The target is PrtN, a pyocin activator protein from Pseudomonadota, and the sequence shown may be just one domain of it. The site combines helical surface with neighbouring loops.

Target sequence: MPRPARPASPAPDTPPSTTVTALLAQHGAAVVPLEAVRESLFAHLSRDVFKRRLLAGDFPLPVLRADDSQKAALGVHIDDLAAFIDARRAEAQKELAQIMR

The binder is an antibody Fv, which starts as: VH: EVQLQESGAELVRPGTSVKMSCKAAGYTFTNYLMGWVKQRPGHGLEWIGDIFPGKNIKNYNEKFKGKATLTADTSSSTAYMQLSSLTSEDSALYYCARLPYSSEDKSAYWGQGTLVTVSA VL: DIVMTQSPASLSASVGETVTITCRASENVLDFLTWYQQKQGKSPQLLVYNADNLAEGVPSRFSGSGSGTQFSLKINSLQPEDFGSYYCQHSFRFPVTFGTGTKLEIK

Folding the sequences together gives this model.
């Protein structure tokens, strides 16, 4: 029987990133509801626009349900959300370094 | 080696406050949540809350809001919990713990416990 | 709050027997389920993380299984050092809650 999907994990023996710890502390959950993700990172998008684009795959954020029910709340695993944030931070740092050259 | 060393037992009177400590060693204190857990005979284990010392973010079980106050001193790698307005219901063993919160946490560490006895 | 219910509350078994302890969550916690052993007078010790992964140093006679709302801890070939209390814990969201506990007594 397949388990509910979970995001790809980093290599074994890697400690949790400080971004993961901060997200857990901030949201209090391992799966962050879509509206909380929107309010935190995508406040410039309406609820309907954000959901549509997220489910269409416009952002590298896997969406999961708490169970297989159509009524189950949708969310993003904190590992995936942390990876998204860390990737955006890395790109921003690269852009800043280029500007300051 | 990760170690959590808690402060010694407390015998206190009802209506007073008590503050206990948990000194962490062997890991980067500011990178992990520090949890607090209450244990009474016949009542099992109850999560009180946690603190993320790196960002000073605190989370409380609703049952313990107003009872427990969590703080941390990053310079000494020490977490603190204060219990206020003590009653006999607060007599318990209190653990600090670095609990496995994410799918990548493969370990847990617990202090030895601080026994609090509230006696008239 | 997510309620974690363990069964049985207590059990007695002989050395060499196989026992199974169950933990039921009132809501789906995926695989964010941890098992602890607590021996008398000691702090809880991690046995299983993420439902079915044995912690470092835990004997292979222990195994965890389950996902969602139903979880089990199985102890094959029970040893004298296995008596004590066992607790499940979810970490799916705050507040973190622990199971009601299972006391294992060795005959």
């Amino acid at each position: 029987m397949p388990r509910p999907a979970r995001p790809a994990s980093p290599a074994p023996d890697t400690p949790p990133s400080t971004t993961v710890t901060a997200l857990l502390a901030q949201h209090g959950a391992a799966v962050v509801p879509l509206e909380a993700v929107r309010e935190s990172l995508f406040a410039h998008l309406s609820r309907d626009v954000f959901k549509r684009r997220l489910l269409a795959g416009d952002f590298p954020l896997p969406v999961l349900r708490a169970d297989d029910s159509q009524k189950a709340a949708l969310g993003v695993h904190i590992d995936d959300l942390a990876a998204f944030i860390d990737a955006r931070r890395a790109e921003a740092q690269k852009e800043l370094a280029q500007i300051m050259r | 080696e990760v170690q959590l060393q808690e402060s010694g037992a407390e015998l206190v009177r009802p209506g007073t406050s008590v503050k206990m400590s948990c000194k962490a060693a062997g890991y980067t204190f500011t990178n992990y949540l520090m949890g607090w857990v209450k244990q009474r005979p016949g009542h099992g284990l109850e999560w009180i809350g946690d603190i993320f010392p790196g960002k000073n973010i605190k989370n409380y079980n609703e049952k313990f809001k107003g009872k427990a106050t969590l703080t941390a001193d990053t310079s000494s790698s020490t977490a603190y919990m204060q219990l206020s307005s003590l009653t006999s219901e607060d007599s318990a063993l209190y653990y600090c713990a670095r609990l496995p919160y994410s799918s990548e946490d493969k370990s847990a560490y617990w202090g030895q416990g601080t026994l609090v006895t509230v006696s008239a | 709050d997510i309620v974690m219910t363990q069964s049985p509350a207590s059990l007695s078994a002989s050395v060499g027997e196989t026992v199974t302890i169950t933990c039921r969550a009132s809501e789906n916690v995926l695989d964010f389920l941890t098992w602890y052993q607590q021996k008398q007078g000691k702090s809880p010790q991690l046995l299983v993380y993420n439902a079915d992964n044995l912690a470092e140093g835990v004997p292979s006679r222990f195994s965890g299984s389950g996902s969602g709302t139903q979880f089990s801890l199985k102890i094959n070939s029970l040893q004298p050092e296995d008596f004590g209390s066992y607790y499940c814990q979810h970490s799916f969201r705050f507040p973190v809650t622990f199971g009601t506990g299972t006391k294992l007594e060795i005959k």

Binder residues are marked HC (heavy chain) or LC (light chain) and numbered sequentially along each chain, not by an antibody scheme. Unmarked residues belong to the target, whose site includes the Val20 to His27 helix, the Gly28 to Val31 loop, and His77 to Asp80. All structures and changes in binding here are computed, and none has been checked by measurement.

## Trial 1

Q: HC Tyr101, in CDR-H3, rests against Leu24. Does HC Tyr101Met cost us anything in predicted binding?

A: Yes, predicted binding weakens, and the starting design remains the running best. The variant cannot be placed reliably on the target. A flexible methionine may cover Leu24 less well than a ring does.

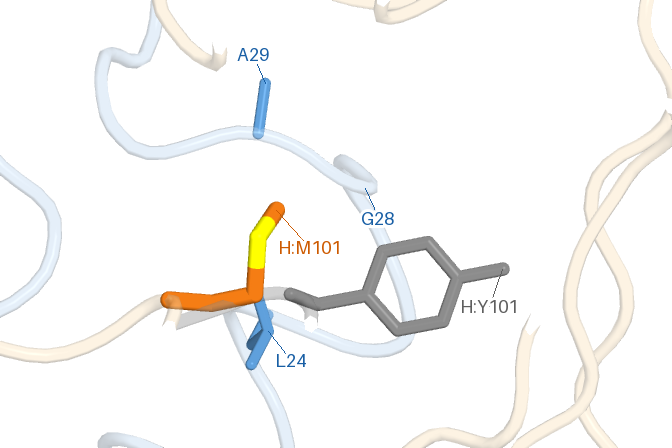
HC Tyr101Met near Leu24, Gly28 and Ala29, with the old side chain gray, the new one orange and target residues blue. Throughout, dashed lines are the polar contacts of just the one model drawn; the text goes by what most predictions agree on, which may be fewer bonds.

## Trial 2

Q: HC Lys106, in CDR-H3, grazes Pro12 and Asp13. If I introduce HC Lys106Phe, does predicted binding go down?

A: Yes, it drops steeply, and the edit is discarded. No dependable bound structure emerges, but a positive charge may suit the surroundings of acidic Asp13 better than a bulky nonpolar ring.

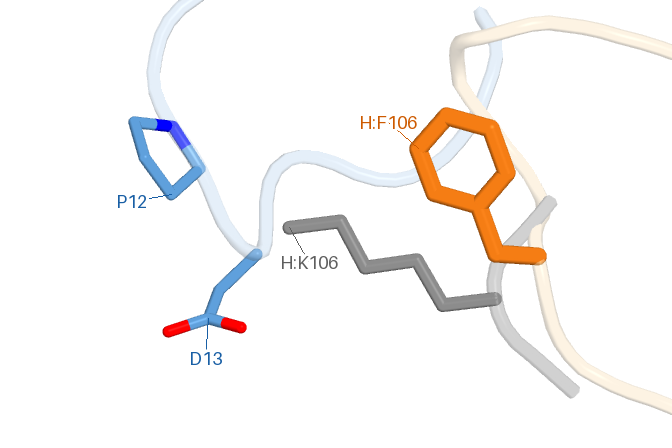
HC Lys106Phe overlaid on the earlier design's pose, beside Pro12 and Asp13.

## Trial 3

Q: HC Leu33 (CDR-H1) lies against Thr21 and Leu24, HC Glu104 (CDR-H3) brushes Thr14, and LC Asn28 (CDR-L1) hydrogen-bonds to the Ala66 backbone. With HC Leu33Trp + HC Glu104Pro + LC Asn28Leu, is modelled binding tightened or loosened?

A: Greatly loosened, by the look of it, so none is kept. The new contacts are uncertain. Tryptophan could crowd the helix, proline could distort CDR-H3, and leucine's side chain cannot hydrogen-bond, but no single edit can be blamed.

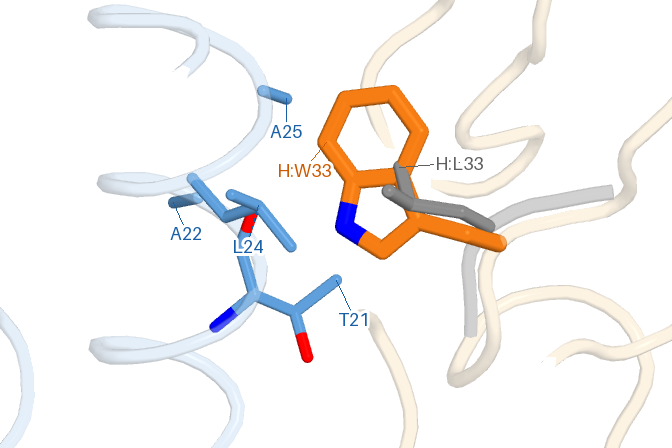
HC Leu33Trp overlaid on the earlier design's pose, near Thr21, Ala22, Leu24 and Ala25.

## Trial 4

Q: HC Asn31 (CDR-H1) contacts Thr18 and makes a backbone hydrogen bond to Thr21, HC Leu33 meets Thr21 and Leu24, and LC Asn50 (CDR-L2) skims Arg3 and Arg6. How does HC Asn31Ser + HC Leu33Phe + LC Asn50Asp fare against the running best?

A: It is predicted to fare far worse and is set aside, again without a trustworthy pose. An aromatic residue at HC 33 is a suspect shared with trial 3, though neither trial isolates it.

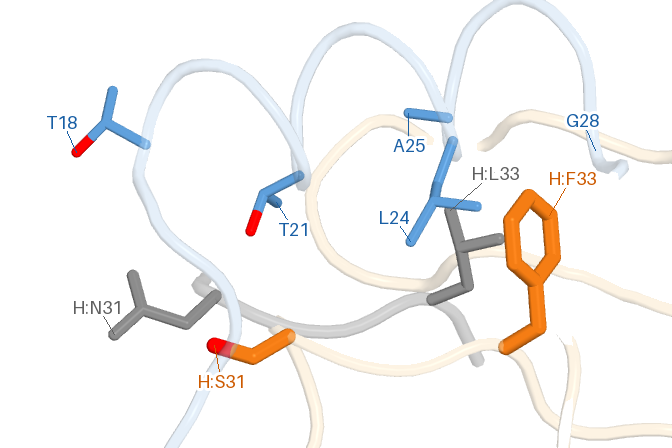
HC Asn31Ser + HC Leu33Phe near Thr18, Thr21, Leu24, Ala25 and Gly28.

## Trial 5

Q: LC Phe32, in CDR-L1, presses against Ala30 and His77. Does LC Phe32Ile cost us anything in predicted binding?

A: No, it gains, and this variant becomes the running best. Isoleucine only just reaches the same residues, so the contacts do not explain the gain. A smaller side chain may let its neighbours settle more comfortably.

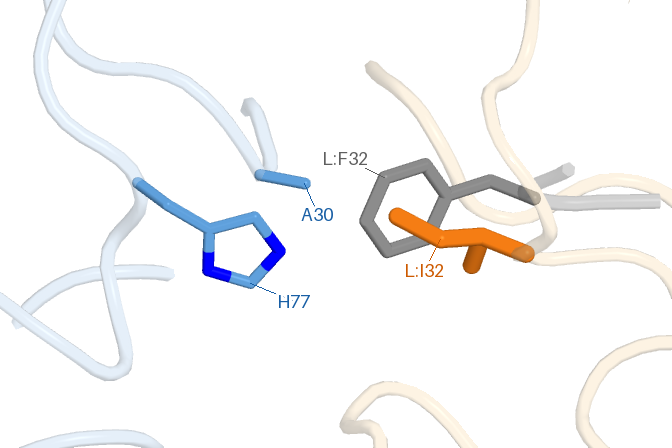
LC Phe32Ile beside Ala30 and His77.

## Trial 6

Q: HC Ile57, in CDR-H2, sits on Ala25. If I introduce HC Ile57His, does computed binding go down?

A: Yes, it falls sharply, so isoleucine stays. The variant's placement is unresolved. Alanine's methyl group probably suits an aliphatic partner better than a polar imidazole.

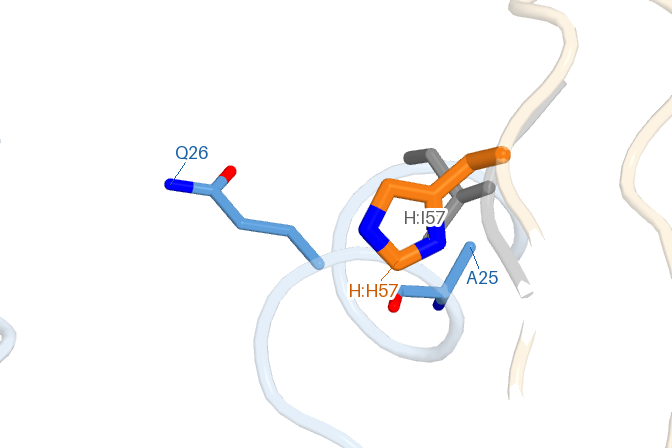
HC Ile57His beside Ala25 and Gln26.

## Trial 7

Q: HC Tyr32, in CDR-H1, lightly contacts Pro16 and Thr21. With HC Tyr32Phe, is predicted binding tightened or loosened?

A: Seemingly neither, and the running best is unchanged. Phenylalanine keeps only the faint contact with Thr21, and the hydroxyl appears to contribute little.

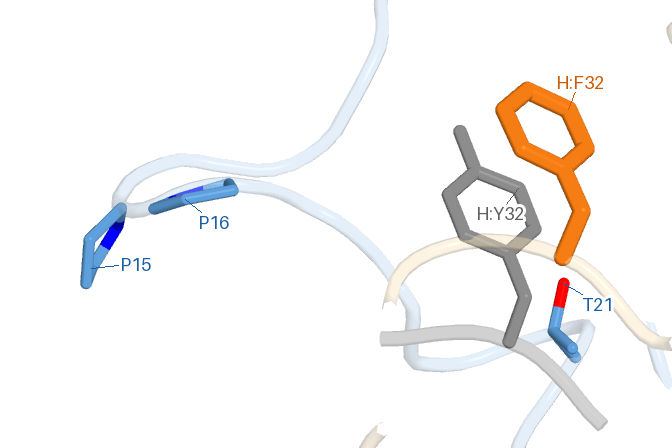
HC Tyr32Phe near Pro15, Pro16 and Thr21.

## Trial 8

Q: HC Phe52, in CDR-H2, covers Thr21, Ala22 and Ala25. How does HC Phe52Leu compare with the running best?

A: It fares worse in the prediction and is dropped. Leucine still meets Thr21 and Ala25 but loses Ala22, suggesting that a broad ring spans this helix face better.

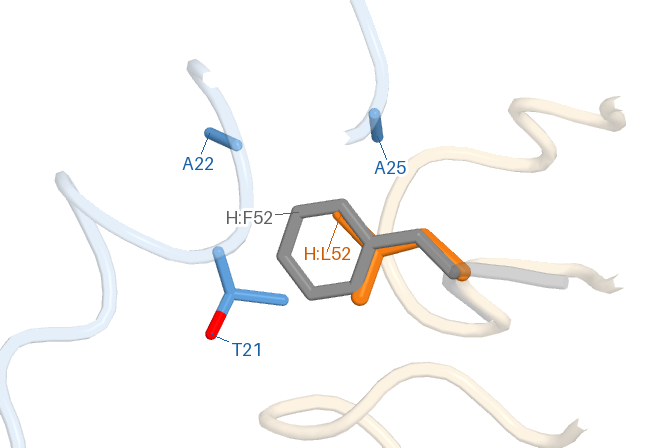
HC Phe52Leu against Thr21, Ala22 and Ala25.

## Trial 9

Q: HC Tyr101 still rests on Leu24. Now that LC Ile32 is present, does HC Tyr101Met cost any predicted binding?

A: Yes, some is lost again, and tyrosine stays. Methionine reaches Leu24, but the binder shifts. LC Leu30 gains Leu64 and Leu74, and LC Ile32 settles onto Ala30, while HC Asn31, HC Leu33 and HC Phe52 lose their packing with Thr18, Thr21 and Ala22, respectively. A ring at HC 101 may help seat the heavy chain.

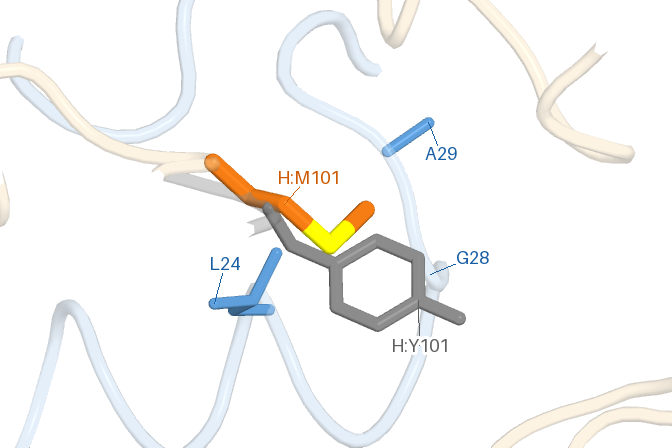
HC Tyr101Met near Leu24, Gly28 and Ala29.

## Trial 10

Q: LC Ser91, in CDR-L3, has no consistent contact with the target. If I introduce LC Ser91Leu, does predicted binding go down?

A: No, it goes up, and the edit joins LC Phe32Ile in the running best. Leucine makes no lasting contact either, so the cause is unclear. It might steady CDR-L3 through packing within the antibody.

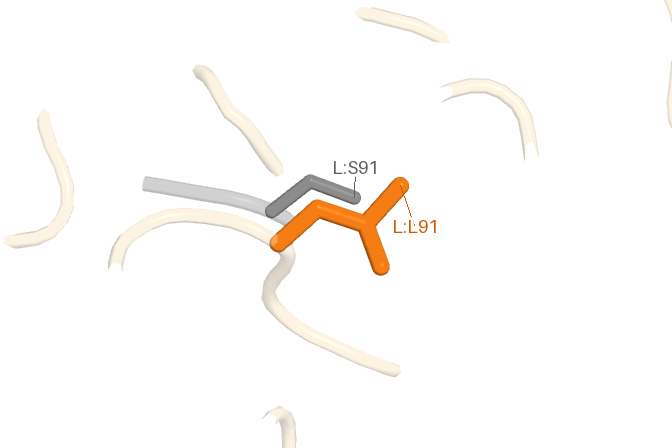
LC Ser91Leu, with no target residue near enough to draw.

## Trial 11

Q: HC Glu104 now lies against Pro10. With HC Glu104Arg, is modelled binding tightened or loosened?

A: Much loosened, it appears, so glutamate stays. Arginine merely skims Thr14 through Ser17, and the binder moves. HC Lys55 gains Ala22, and HC Ser102 and the HC Ser103 backbone gain hydrogen bonds to Asp79, none of which explains the loss. Reversing the charge may unsettle CDR-H3 or its fit against the target's N-terminal stretch.

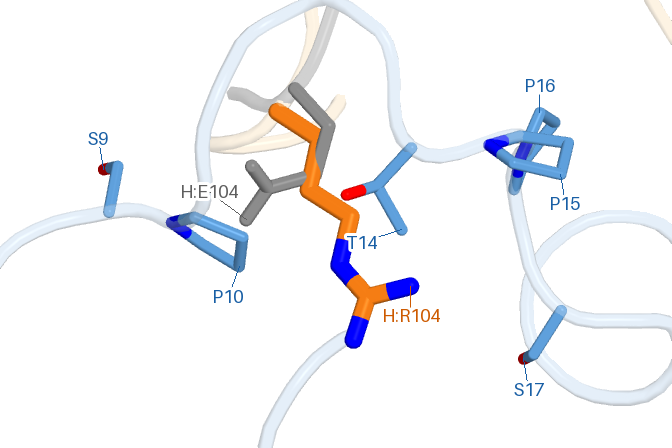
HC Glu104Arg near Ser9, Pro10 and Thr14 through Ser17.

## Trial 12

Q: HC Tyr101 contacts Leu24, HC Ser103 (CDR-H3) hydrogen-bonds to Asp79, and LC Leu30 (CDR-L1) grazes Val31 and His77. How does HC Tyr101Phe + HC Ser103Arg + LC Leu30Ala fare against the running best?

A: It is predicted to fare better, and all three edits are carried forward. HC Phe101 touches Leu24 and Ala29, while LC Ala30 has no regular partner. HC Arg103 lies against His77, makes a backbone hydrogen bond to Asp79 and forms a salt bridge with Asp80.

The pose also changes. HC Leu33 trades Thr21 for Gly28, HC Phe52 trades Ala22 for Leu24, HC Lys55 gains Thr21, and HC Asn31 leaves Thr18. Pairing arginine with an acidic patch is a plausible source of the gain, but this trial cannot separate the edits.

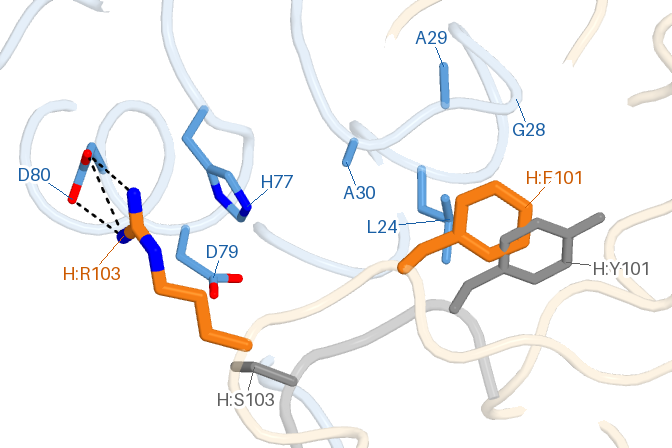
HC Tyr101Phe + HC Ser103Arg near Leu24, Ala29, His77, Asp79 and Asp80.

## Trial 13

Q: HC Arg103 engages His77, Asp79 and Asp80. Does HC Arg103Leu cost us anything in predicted binding?

A: Yes, a great deal, so arginine stays. Leucine keeps the backbone hydrogen bond and leans on Asp79, but loses His77 and the Asp80 salt bridge. Several heavy-chain contacts slip back to their earlier arrangement. This suggests that the acidic patch favors a long, positive side chain over a hydrophobic one.

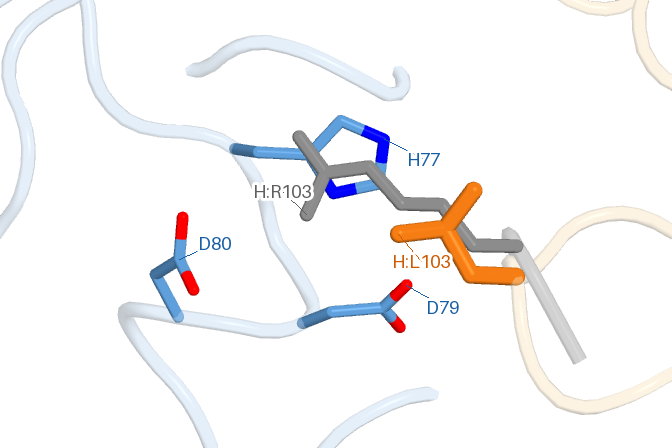
HC Arg103Leu beside His77, Asp79 and Asp80.

## Trial 14

Q: HC Phe101 sits against Leu24 and Ala29. If I introduce HC Phe101Tyr, does computed binding go down?

A: No, it holds about steady, and the running best keeps phenylalanine. Tyrosine makes the same contacts, although HC Phe52 loses Leu24. Either ring seems to serve, so removing the hydroxyl probably did not drive the gain in trial 12.

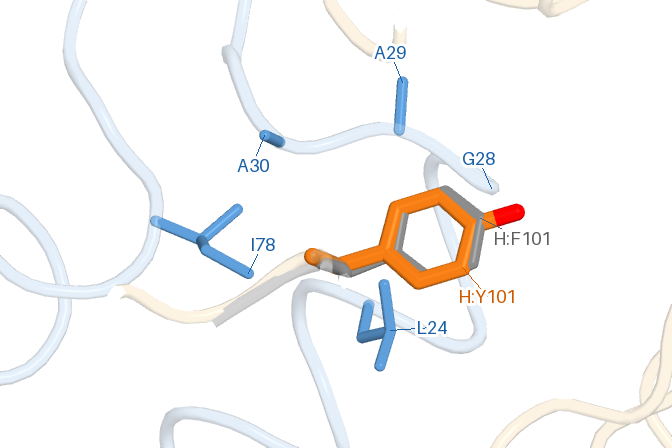
HC Phe101Tyr near Leu24, Gly28, Ala29, Ala30 and Ile78.

## Trial 15

Q: HC Tyr32 now rests on Pro16, HC Leu33 on Leu24 and Gly28, and LC Phe94 (CDR-L3) on Gly28. With HC Tyr32Phe + HC Leu33Tyr + LC Phe94Thr, is predicted binding tightened or loosened?

A: Greatly loosened, by the look of it, and none is kept. HC Phe32 retains Pro16, and HC Tyr33 adds packing with Ala25 and a hydrogen bond to its backbone, but LC Thr94 only brushes Gly28 and Ala29. As the binder shifts, HC Phe52 loses Leu24, HC Lys55 stops packing against Thr21, and HC Asn59 loses its hydrogen bond to the Ala25 backbone.

HC Tyr32Phe alone was about neutral earlier, so suspicion falls on extra bulk at HC 33, the missing ring over Gly28, or both.

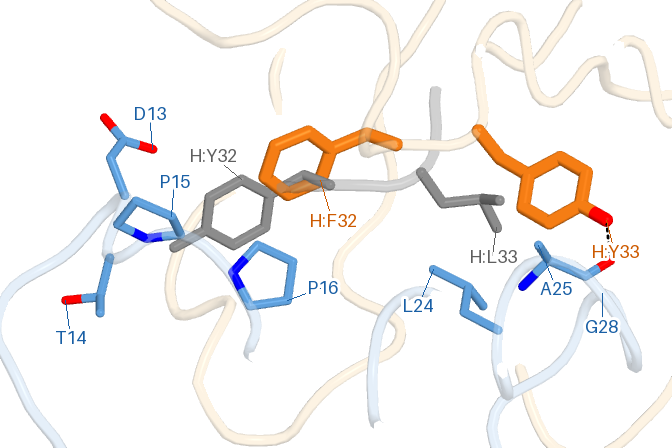
HC Tyr32Phe + HC Leu33Tyr near Pro16, Leu24, Ala25 and Gly28.

## Trial 16

Q: LC Ala30 makes no persistent contact with the target. How does LC Ala30His compare with the running best?

A: It is predicted to fare about equally, so alanine stays. Histidine meets Leu64 and Arg65, and both it and LC Asn28 hydrogen-bond to the Arg65 backbone. The cost of taking these polar groups out of water may offset the new contacts.

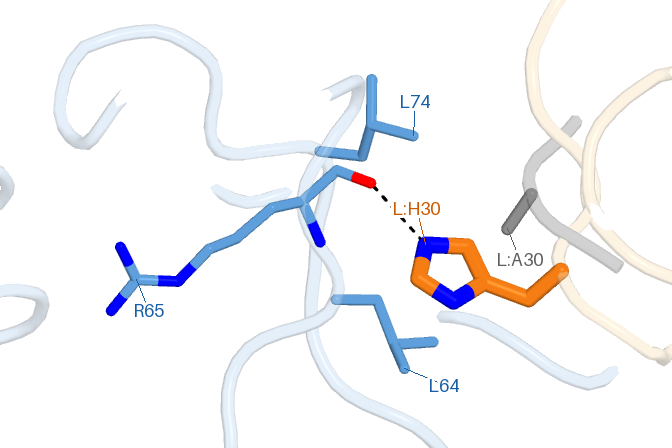
LC Ala30His near Leu64, Arg65 and Leu74.

## What the target wants

The overall best is the design from trial 12, predicted to bind far better than the start. It carries HC Tyr101Phe + HC Ser103Arg + LC Leu30Ala + LC Phe32Ile + LC Ser91Leu.

Final sequence: VH: EVQLQESGAELVRPGTSVKMSCKAAGYTFTNYLMGWVKQRPGHGLEWIGDIFPGKNIKNYNEKFKGKATLTADTSSSTAYMQLSSLTSEDSALYYCARLPFSREDKSAYWGQGTLVTVSA VL: DIVMTQSPASLSASVGETVTITCRASENVADILTWYQQKQGKSPQLLVYNADNLAEGVPSRFSGSGSGTQFSLKINSLQPEDFGSYYCQHLFRFPVTFGTGTKLEIK

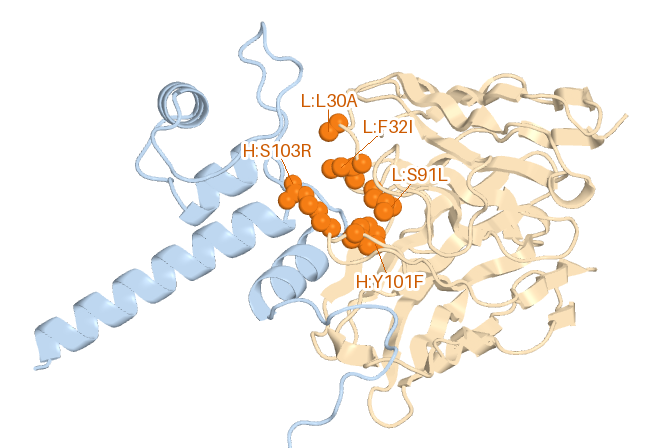
The whole final complex, with the target pale blue, the binder pale orange and side chains that differ from the start as orange spheres.

The predictions favor nonpolar cover for the helix from Thr21 to Ala25: a ring at HC 52, isoleucine at HC 57, and phenylalanine or tyrosine at HC 101. At His77, Asp79 and Asp80, they favor the reach and positive charge of HC Arg103.

Along the Gly28 to Val31 loop, they prefer isoleucine to phenylalanine at LC 32 and leucine to serine at LC 91. In the final model, LC Leu91 and LC Phe92 pair backbone to backbone with Ala30 and Val31, and LC Phe94 covers Gly28. The hydroxyl of HC Tyr32 seems dispensable, and LC 30 accepts alanine or histidine.

The predictions disfavor leucine at HC 52 or HC 103, histidine at HC 57, methionine at HC 101, arginine at HC 104 and phenylalanine at HC 106. Keeping HC Leu33 also looks prudent, since every variant with an aromatic residue there fared far worse, though always alongside other edits.